The starting design was a nanobody that sat against a bacterial TfoX N-terminal domain-containing protein, gripping it with CDR2 and CDR3.

Target sequence: MPVDSFLPFVLERLATLPELRSKRMFGGYGLYSGKVFFGIVFDGRLYFKTHPATLAGYLDRHAEVFAPSEKQVLQNYREVPVEILEDADSLVIWAKAAVQS

Starting nanobody: QVQLVESGGGLVQAGGSLRLSCAASGSSFSSAALGWYRQAPGKERELVAAITPDGRTNYADSVKGRFTISRDNAKNTVYLQMNSLKPEDTAVYYCNFNSNVWALFSGGAYGYWGKGTPVTVSS

A model of the two together, with the target as the first chain:
Amino acid sequence: MPVDSFLPFVLERLATLPELRSKRMFGGYGLYSGKVFFGIVFDGRLYFKTHPATLAGYLDRHAEVFAPSEKQVLQNYREVPVEILEDADSLVIWAKAAVQS
Amino acid sequence: QVQLVESGGGLVQAGGSLRLSCAASGSSFSSAALGWYRQAPGKERELVAAITPDGRTNYADSVKGRFTISRDNAKNTVYLQMNSLKPEDTAVYYCNFNSNVWALFSGGAYGYWGKGTPVTVSS
Repeated sequence: MPVDSFLPFVLERLATLPELRSKRMFGGYGLYSGKVFFGIVFDGRLYFKTHPATLAGYLDRHAEVFAPSEKQVLQNYREVPVEILEDADSLVIWAKAAVQS
Repeated sequence: QVQLVESGGGLVQAGGSLRLSCAASGSSFSSAALGWYRQAPGKERELVAAITPDGRTNYADSVKGRFTISRDNAKNTVYLQMNSLKPEDTAVYYCNFNSNVWALFSGGAYGYWGKGTPVTVSS
């Protein structure tokens, strides 16, 4: 499936976030809520910013770190687990947690 | 370890121009992503421009068309050309050296920071 079909799907599910927008950059898309950069869409996958209070939920579900190449690892972004992505209410909850510092 | 030294800040009248420089040492500069941030008094630090190792750029909306980021890999230096300056551009400007350009959009996580160079734009 084309990667650009995935972005509209994600944006529709997250539409309740305040001032949700996307910006094309560097082979993917950055996701913002207002001025807060909280997510990445890259190669048909969704990644959210993590912090100490949320990281365990990602690790328990074996979420992979965002690493567009072996040398470009961003440890505080993790792939959103499929079970979260498939449940719109859960996805919004996890996205809102990523927006908060 | 990477050490970063910003320079080129100062006092300038509105409508004027400044060119900031950030010299890097002790690193593989040519493979790094570089960013310029600014922090005005009482505000959060914000990314204004980013550049990849191969020269692709991204700008904050507030500076697009007025600021230009560039890099000189032979001199291990990143630049910020600031034109049509406004009082709202008054801030301390910092550079960030990062292995991952995406980190620049998330506050420069895991990167190296300079000490900053102050810019004041008078009306």

Numbering is sequential along each chain, with no antibody scheme applied. Every structure and binding effect described here was predicted, and none was measured.

The binder's CDR2 gathered around the target's loop residue Phe26, with Thr52, Arg56 and Asn58 against it, while Asn58 and the backbone of Tyr59 hydrogen-bonded to target Lys23. From CDR3, Trp102 lay in a hydrophobic patch that included target Met25, Phe26, Ile40 and Phe66, with binder Phe105 alongside. Binder Asn100, Ser106 and Tyr110 met the target's more polar stretch from Gln72 to Tyr77. A script chose the swaps, making each on the running best.

## Round 1: positions 56, 99 and 110

The combination p.Arg56Leu/p.Ser99Gly/p.Tyr110Ile came out far behind the start in the prediction, with no reliable pose. Arg56 had leaned on target Phe26, Ser99 had grazed target Lys71 and Gln72, and Tyr110 had covered target Leu74 to Asn76. With all three changed together, none could be singled out.

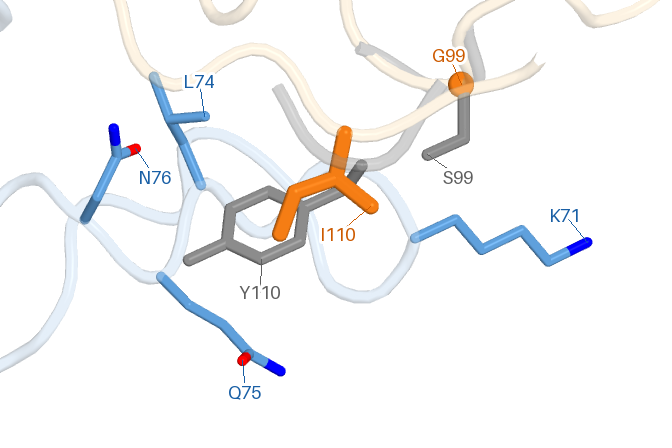
The swaps p.Tyr110Ile/p.Ser99Gly, overlaid on the earlier pose near target Lys71 and Leu74 to Asn76, with old side chains gray, new ones orange and target residues blue. The close-ups each come from a single predicted structure, whose polar contacts are dashed; the text goes by what most predictions agree on, which may be fewer bonds.

## Round 2: position 100

With p.Asn100Phe, the design ranked far lower and could not be placed confidently. Asn100 had rested on target Gln72 and hydrogen-bonded to its backbone. A phenyl ring cannot make that bond and was probably too bulky for this polar spot.

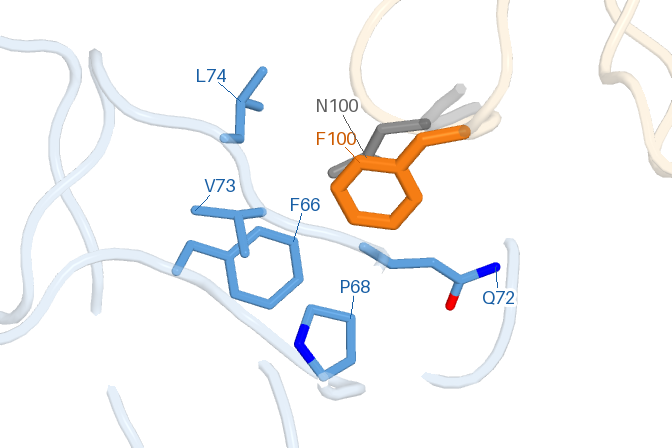
The swap p.Asn100Phe near target Phe66, Pro68 and Gln72.

## Round 3: position 110

The p.Tyr110Leu variant was inferior by the score. Leucine kept no steady hold where tyrosine had lain across target Leu74, Gln75 and Asn76, and binder Asn100 lost its bond to the target's Gln72 backbone. In this design, the ring may have helped seat CDR3.

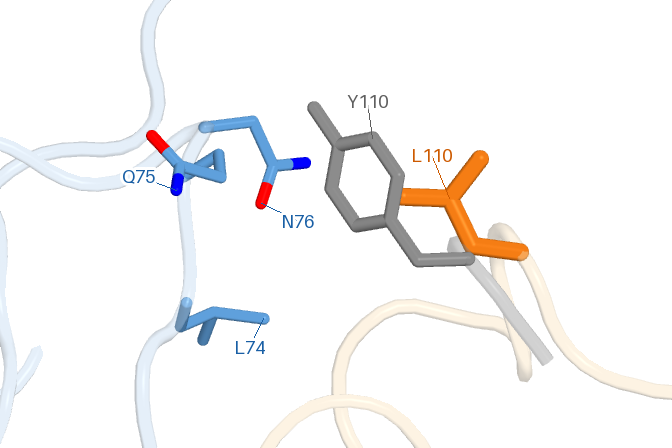
The swap p.Tyr110Leu beside target Leu74, Gln75 and Asn76.

## Round 4: positions 54, 56 and 109

Together, p.Asp54Gly/p.Arg56Ser/p.Ala109Gly came out behind in the prediction. Position 54 had no steady contact either way, Ser56 still met target Phe26, and Gly109 gave up a marginal touch on target Asn76. Elsewhere, binder Asn100 lost its hydrogen bond and Tyr110 left target Leu74 and Gln75. The new glycines may have loosened the loops, though no swap was isolated.

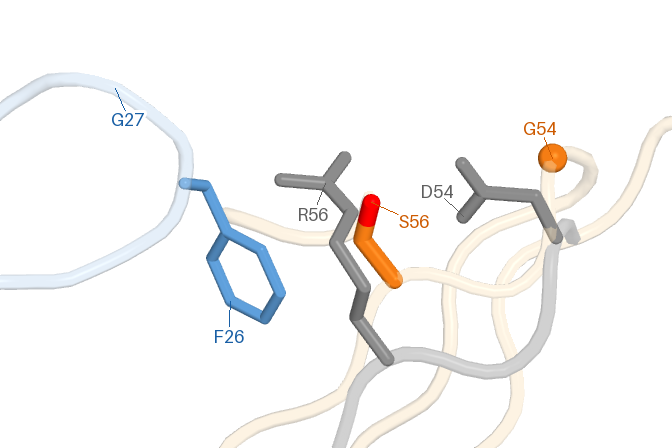
The swaps p.Arg56Ser/p.Asp54Gly with target Phe26 and Gly27.

## Round 5: position 106

The swap p.Ser106Gly ranked lower. Serine had touched and hydrogen-bonded to target Tyr77, whereas glycine only brushed target Phe37. Binder Asn100 and Tyr110 lost the same contacts as in round 4, suggesting that a polar side chain here helped steady the rest of CDR3.

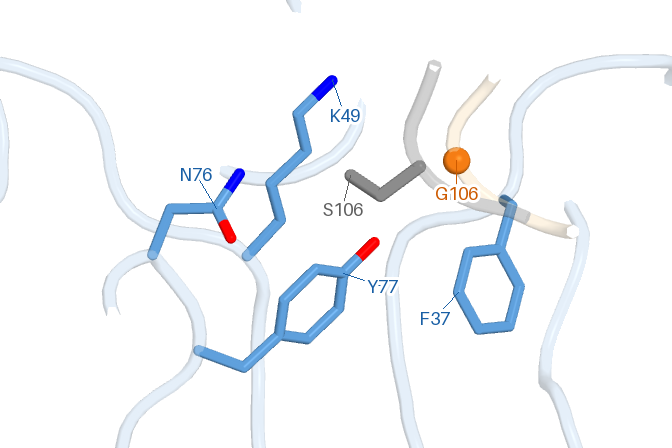
The swap p.Ser106Gly near target Phe37, Asn76 and Tyr77.

## Round 6: position 56

The prediction put p.Arg56Lys about level with the start, which remained the running best. Lysine kept the positive charge but only skimmed target Phe26, so the closer packing of arginine apparently counted for little.

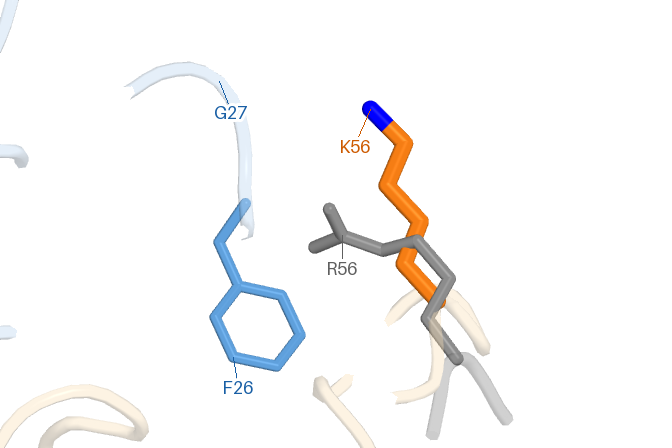
The swap p.Arg56Lys next to target Phe26 and Gly27.

## Round 7: positions 52, 59 and 105

The set p.Thr52Ser/p.Tyr59Val/p.Phe105Tyr came out ahead in the prediction and became the running best. Each position kept its partners: Ser52 met target Phe26, Val59 bonded to target Lys23 through its backbone, which needs no particular side chain, and Tyr105 lay on target Met25, Phe26 and Phe37.

The gains were nearby. Binder Ala50 reached target Phe26, Asn58 reached target Met25, and framework Asp61 formed a salt bridge with target Lys23. A closer fit around CDR2 may have outweighed the packing that binder Ser106 and Tyr110 lost, but the credit belonged to the three swaps jointly.

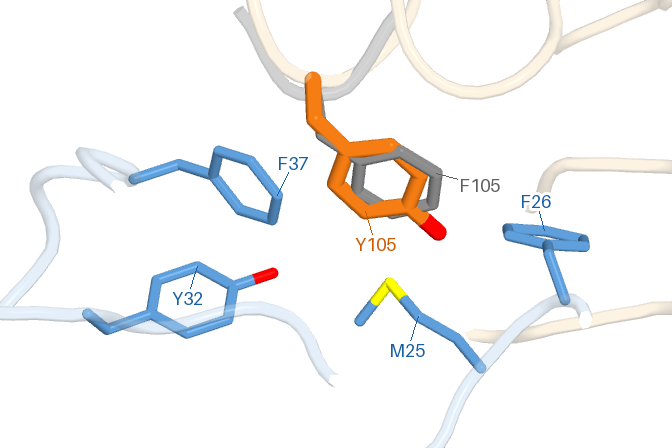
The swap p.Phe105Tyr among target Met25, Phe26, Tyr32 and Phe37.

## Round 8: positions 99, 100 and 103

The p.Ser99Asp/p.Asn100Thr/p.Ala103Phe design was far inferior by the score and had no dependable pose. Binder Ser99 and Asn100 had sat by target Gln72, and Ala103 had just reached target Leu74. Added charge, branching or bulk could each have upset this part of CDR3.

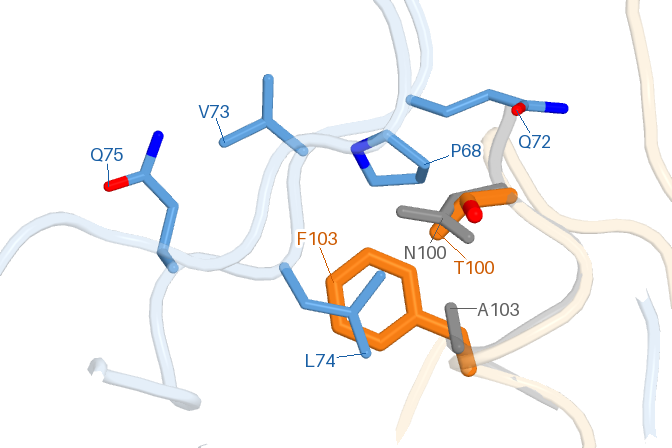
The swaps p.Asn100Thr/p.Ala103Phe near target Pro68, Gln72 and Leu74.

## Round 9: position 106

On its own, p.Ser106Asp ranked higher and was carried forward. Serine had offered a hydrogen bond to target Tyr77. Aspartate nestled against target Leu74, Asn76 and Tyr77, hydrogen-bonding to Asn76 and to the backbone of Gln75 and Asn76. A carboxylate is well suited to accepting bonds from a loop's amide groups, which probably explained the gain. Binder Trp102 also traded target Tyr29 for Phe42 and Leu74, and binder Asn100 reached target Pro68.

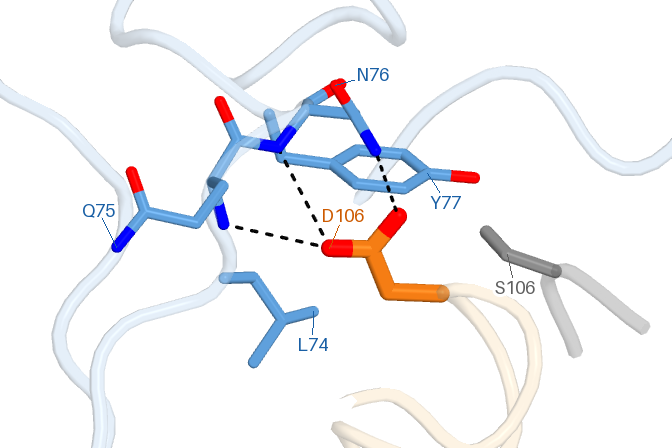
The swap p.Ser106Asp against target Leu74, Gln75, Asn76 and Tyr77.

## Round 10: position 100

The p.Asn100Asp variant was superior by the score and took over as the running best. Both residues rested on target Pro68 and Gln72, so the contacts did not explain the difference. Aspartate kept the compact shape of asparagine, and its charge may have suited the surroundings.

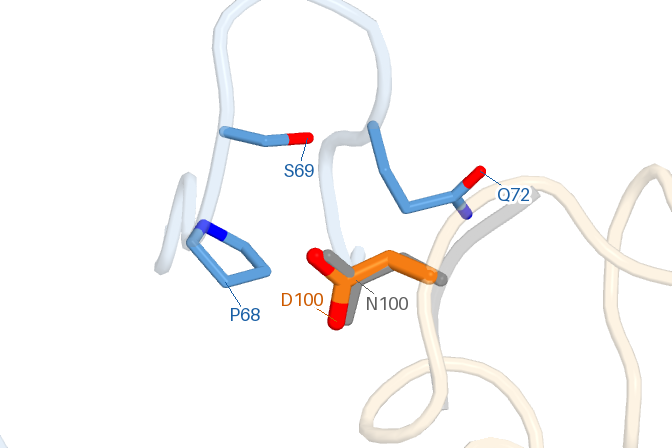
The swap p.Asn100Asp beside target Pro68, Ser69 and Gln72.

## Round 11: position 105

With p.Tyr105Leu, the design fell far behind in the prediction. Leucine still touched target Met25, Phe26 and Phe37, but the backbone hydrogen bond that Tyr105 had by then made with target Tyr77 was gone. Binder Ala50, Ser99 and Asp100 also lost contacts. New packing by Trp102 and a salt bridge from Asp106 to target Lys49 did not compensate. A flat aromatic ring probably supported the interface in a way leucine could not.

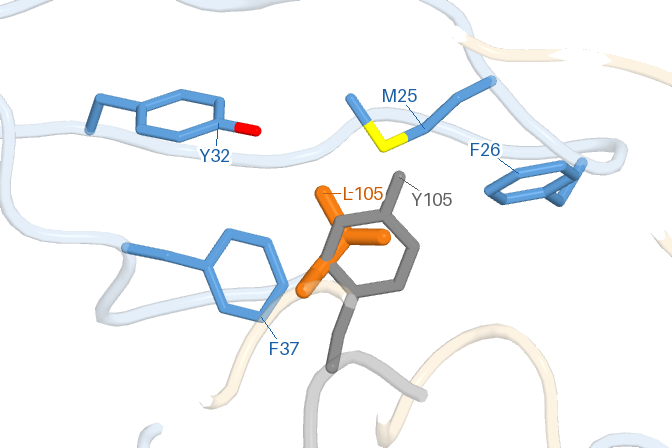
The swap p.Tyr105Leu among target Met25, Phe26, Tyr32 and Phe37.

## Round 12: position 106

The swap p.Asp106Tyr ranked far lower, leaving the pose uncertain. It put a large ring where a short carboxylate had bonded to target Gln75 and Asn76, probably both breaking those bonds and crowding the loop.

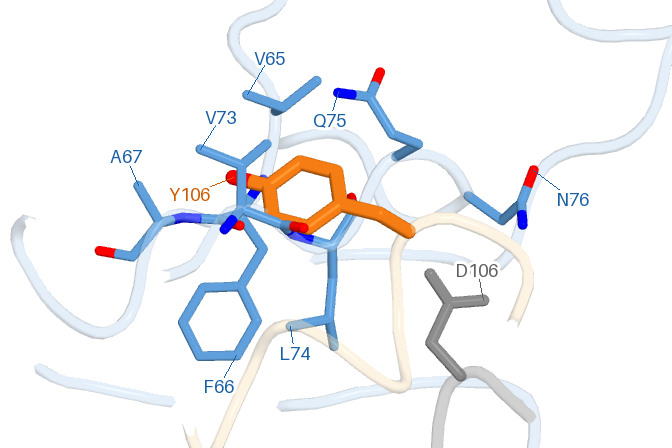
The swap p.Asp106Tyr, overlaid on the earlier pose near target Phe66 and Val73 to Asn76.

## Round 13: position 110

By the score, p.Tyr110Ala was roughly even with the running best, and it was not kept. Tyrosine now lay only on target Gln75, and alanine just grazed target Gln72. The ring seemed to matter less than in round 3, perhaps because binder Asp106 now held that target loop.

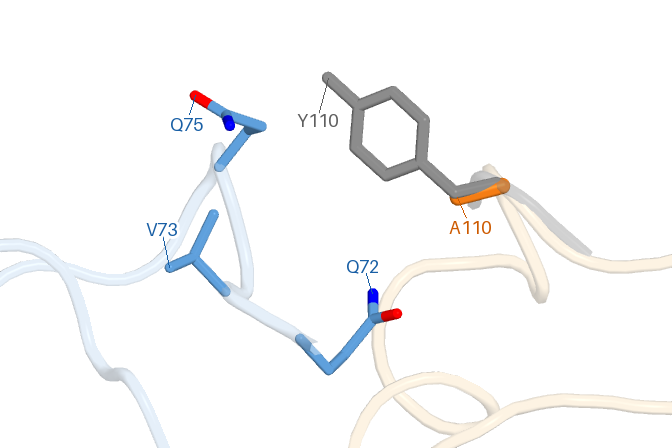
The swap p.Tyr110Ala near target Gln72, Val73 and Gln75.

## Round 14: position 57

The p.Thr57Ser design ranked about the same, so threonine stayed. Either residue made only glancing contact with target Phe26, and the missing methyl group evidently had little to do at the interface.

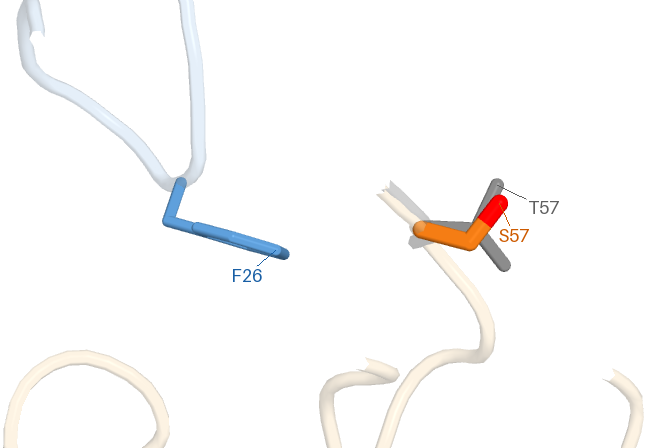
The swap p.Thr57Ser near target Phe26.

## Round 15: position 106

The prediction placed p.Asp106Ala far behind, without a credible pose. Alanine was unlikely to crowd anything, so the lost side-chain hydrogen bonds to the target's Gln75 and Asn76 were the likelier cause.

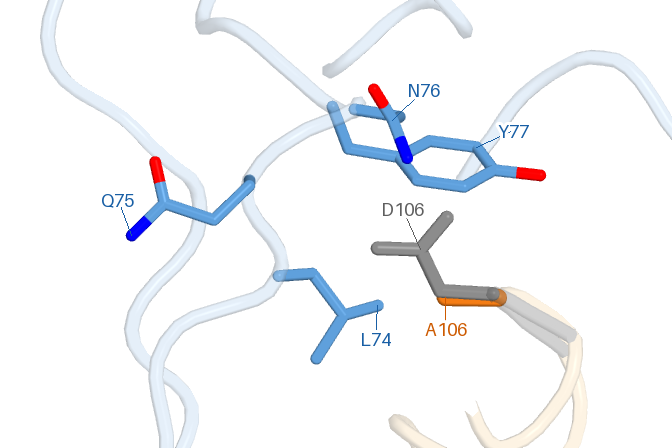
The swap p.Asp106Ala, overlaid on the earlier pose beside target Leu74 to Tyr77.

## Round 16: position 102

The p.Trp102Ile variant was far inferior by the score and found no trustworthy placement. Tryptophan had spanned target Met25, Phe26, Gly28, Ile40, Phe42, Phe66, Pro68 and Leu74, and hydrogen-bonded to the Phe26 backbone. Isoleucine is hydrophobic too, but it was probably too small to fill that space and has no side-chain donor.

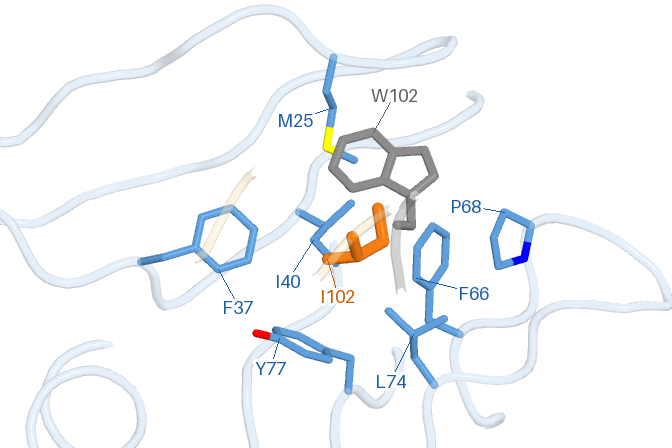
The swap p.Trp102Ile among target Met25, Phe37, Ile40, Phe66 and Leu74.

## Round 17: position 106

The reversion p.Asp106Ser ranked far lower and gave no convincing pose. A hydroxyl presumably could not replace the carboxylate's bonds to target Gln75 and Asn76. Yet serine had supported a pose in the round 7 design, which differed only in having Asn100, so the benefit of Asp100 may have depended on Asp106.

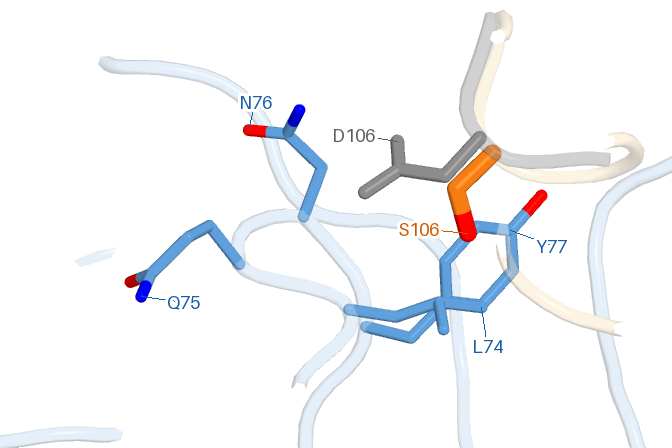
The swap p.Asp106Ser, overlaid on the earlier pose beside target Leu74 to Tyr77.

## What this target wants

The round 10 design was the best overall. It carried p.Thr52Ser/p.Tyr59Val/p.Asn100Asp/p.Phe105Tyr/p.Ser106Asp, came out far ahead of the start in the prediction, and had a confidently modelled interface.

Final nanobody: QVQLVESGGGLVQAGGSLRLSCAASGSSFSSAALGWYRQAPGKERELVAAISPDGRTNVADSVKGRFTISRDNAKNTVYLQMNSLKPEDTAVYYCNFNSDVWALYDGGAYGYWGKGTPVTVSS

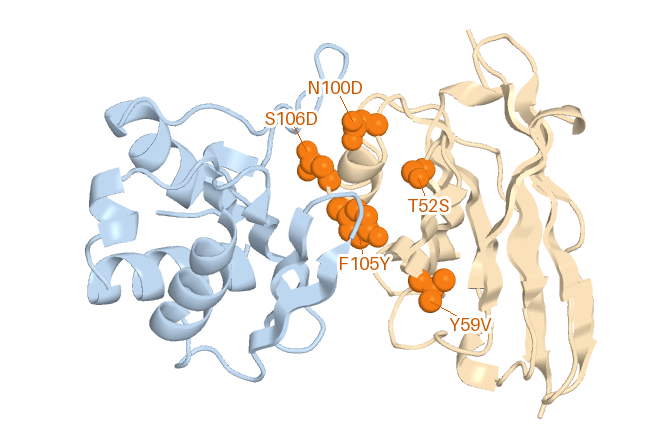
The final complex, with the target pale blue, the binder pale orange and side chains that differ from the start as orange spheres.

The predictions favored an aromatic core with short, polar side chains beside it. The core was binder Trp102 in the hydrophobic patch and a ring at 105 against target Met25, Phe26 and Phe37. Aspartate was preferred at binder 106, bonding to the target's Gln75 and Asn76, and with that in place also at 100, by target Pro68 and Gln72. The best design kept CDR2 around target Phe26 and Lys23, with framework Asp61 pairing with target Arg21 and Lys23.

Conservative swaps at binder 56 and 57 made little predicted difference, as did trimming 110 to alanine in the best design. The predictions argued against aliphatic replacements at 102 or 105, a bulky ring at 100, and glycine, alanine, serine or tyrosine in place of aspartate at 106.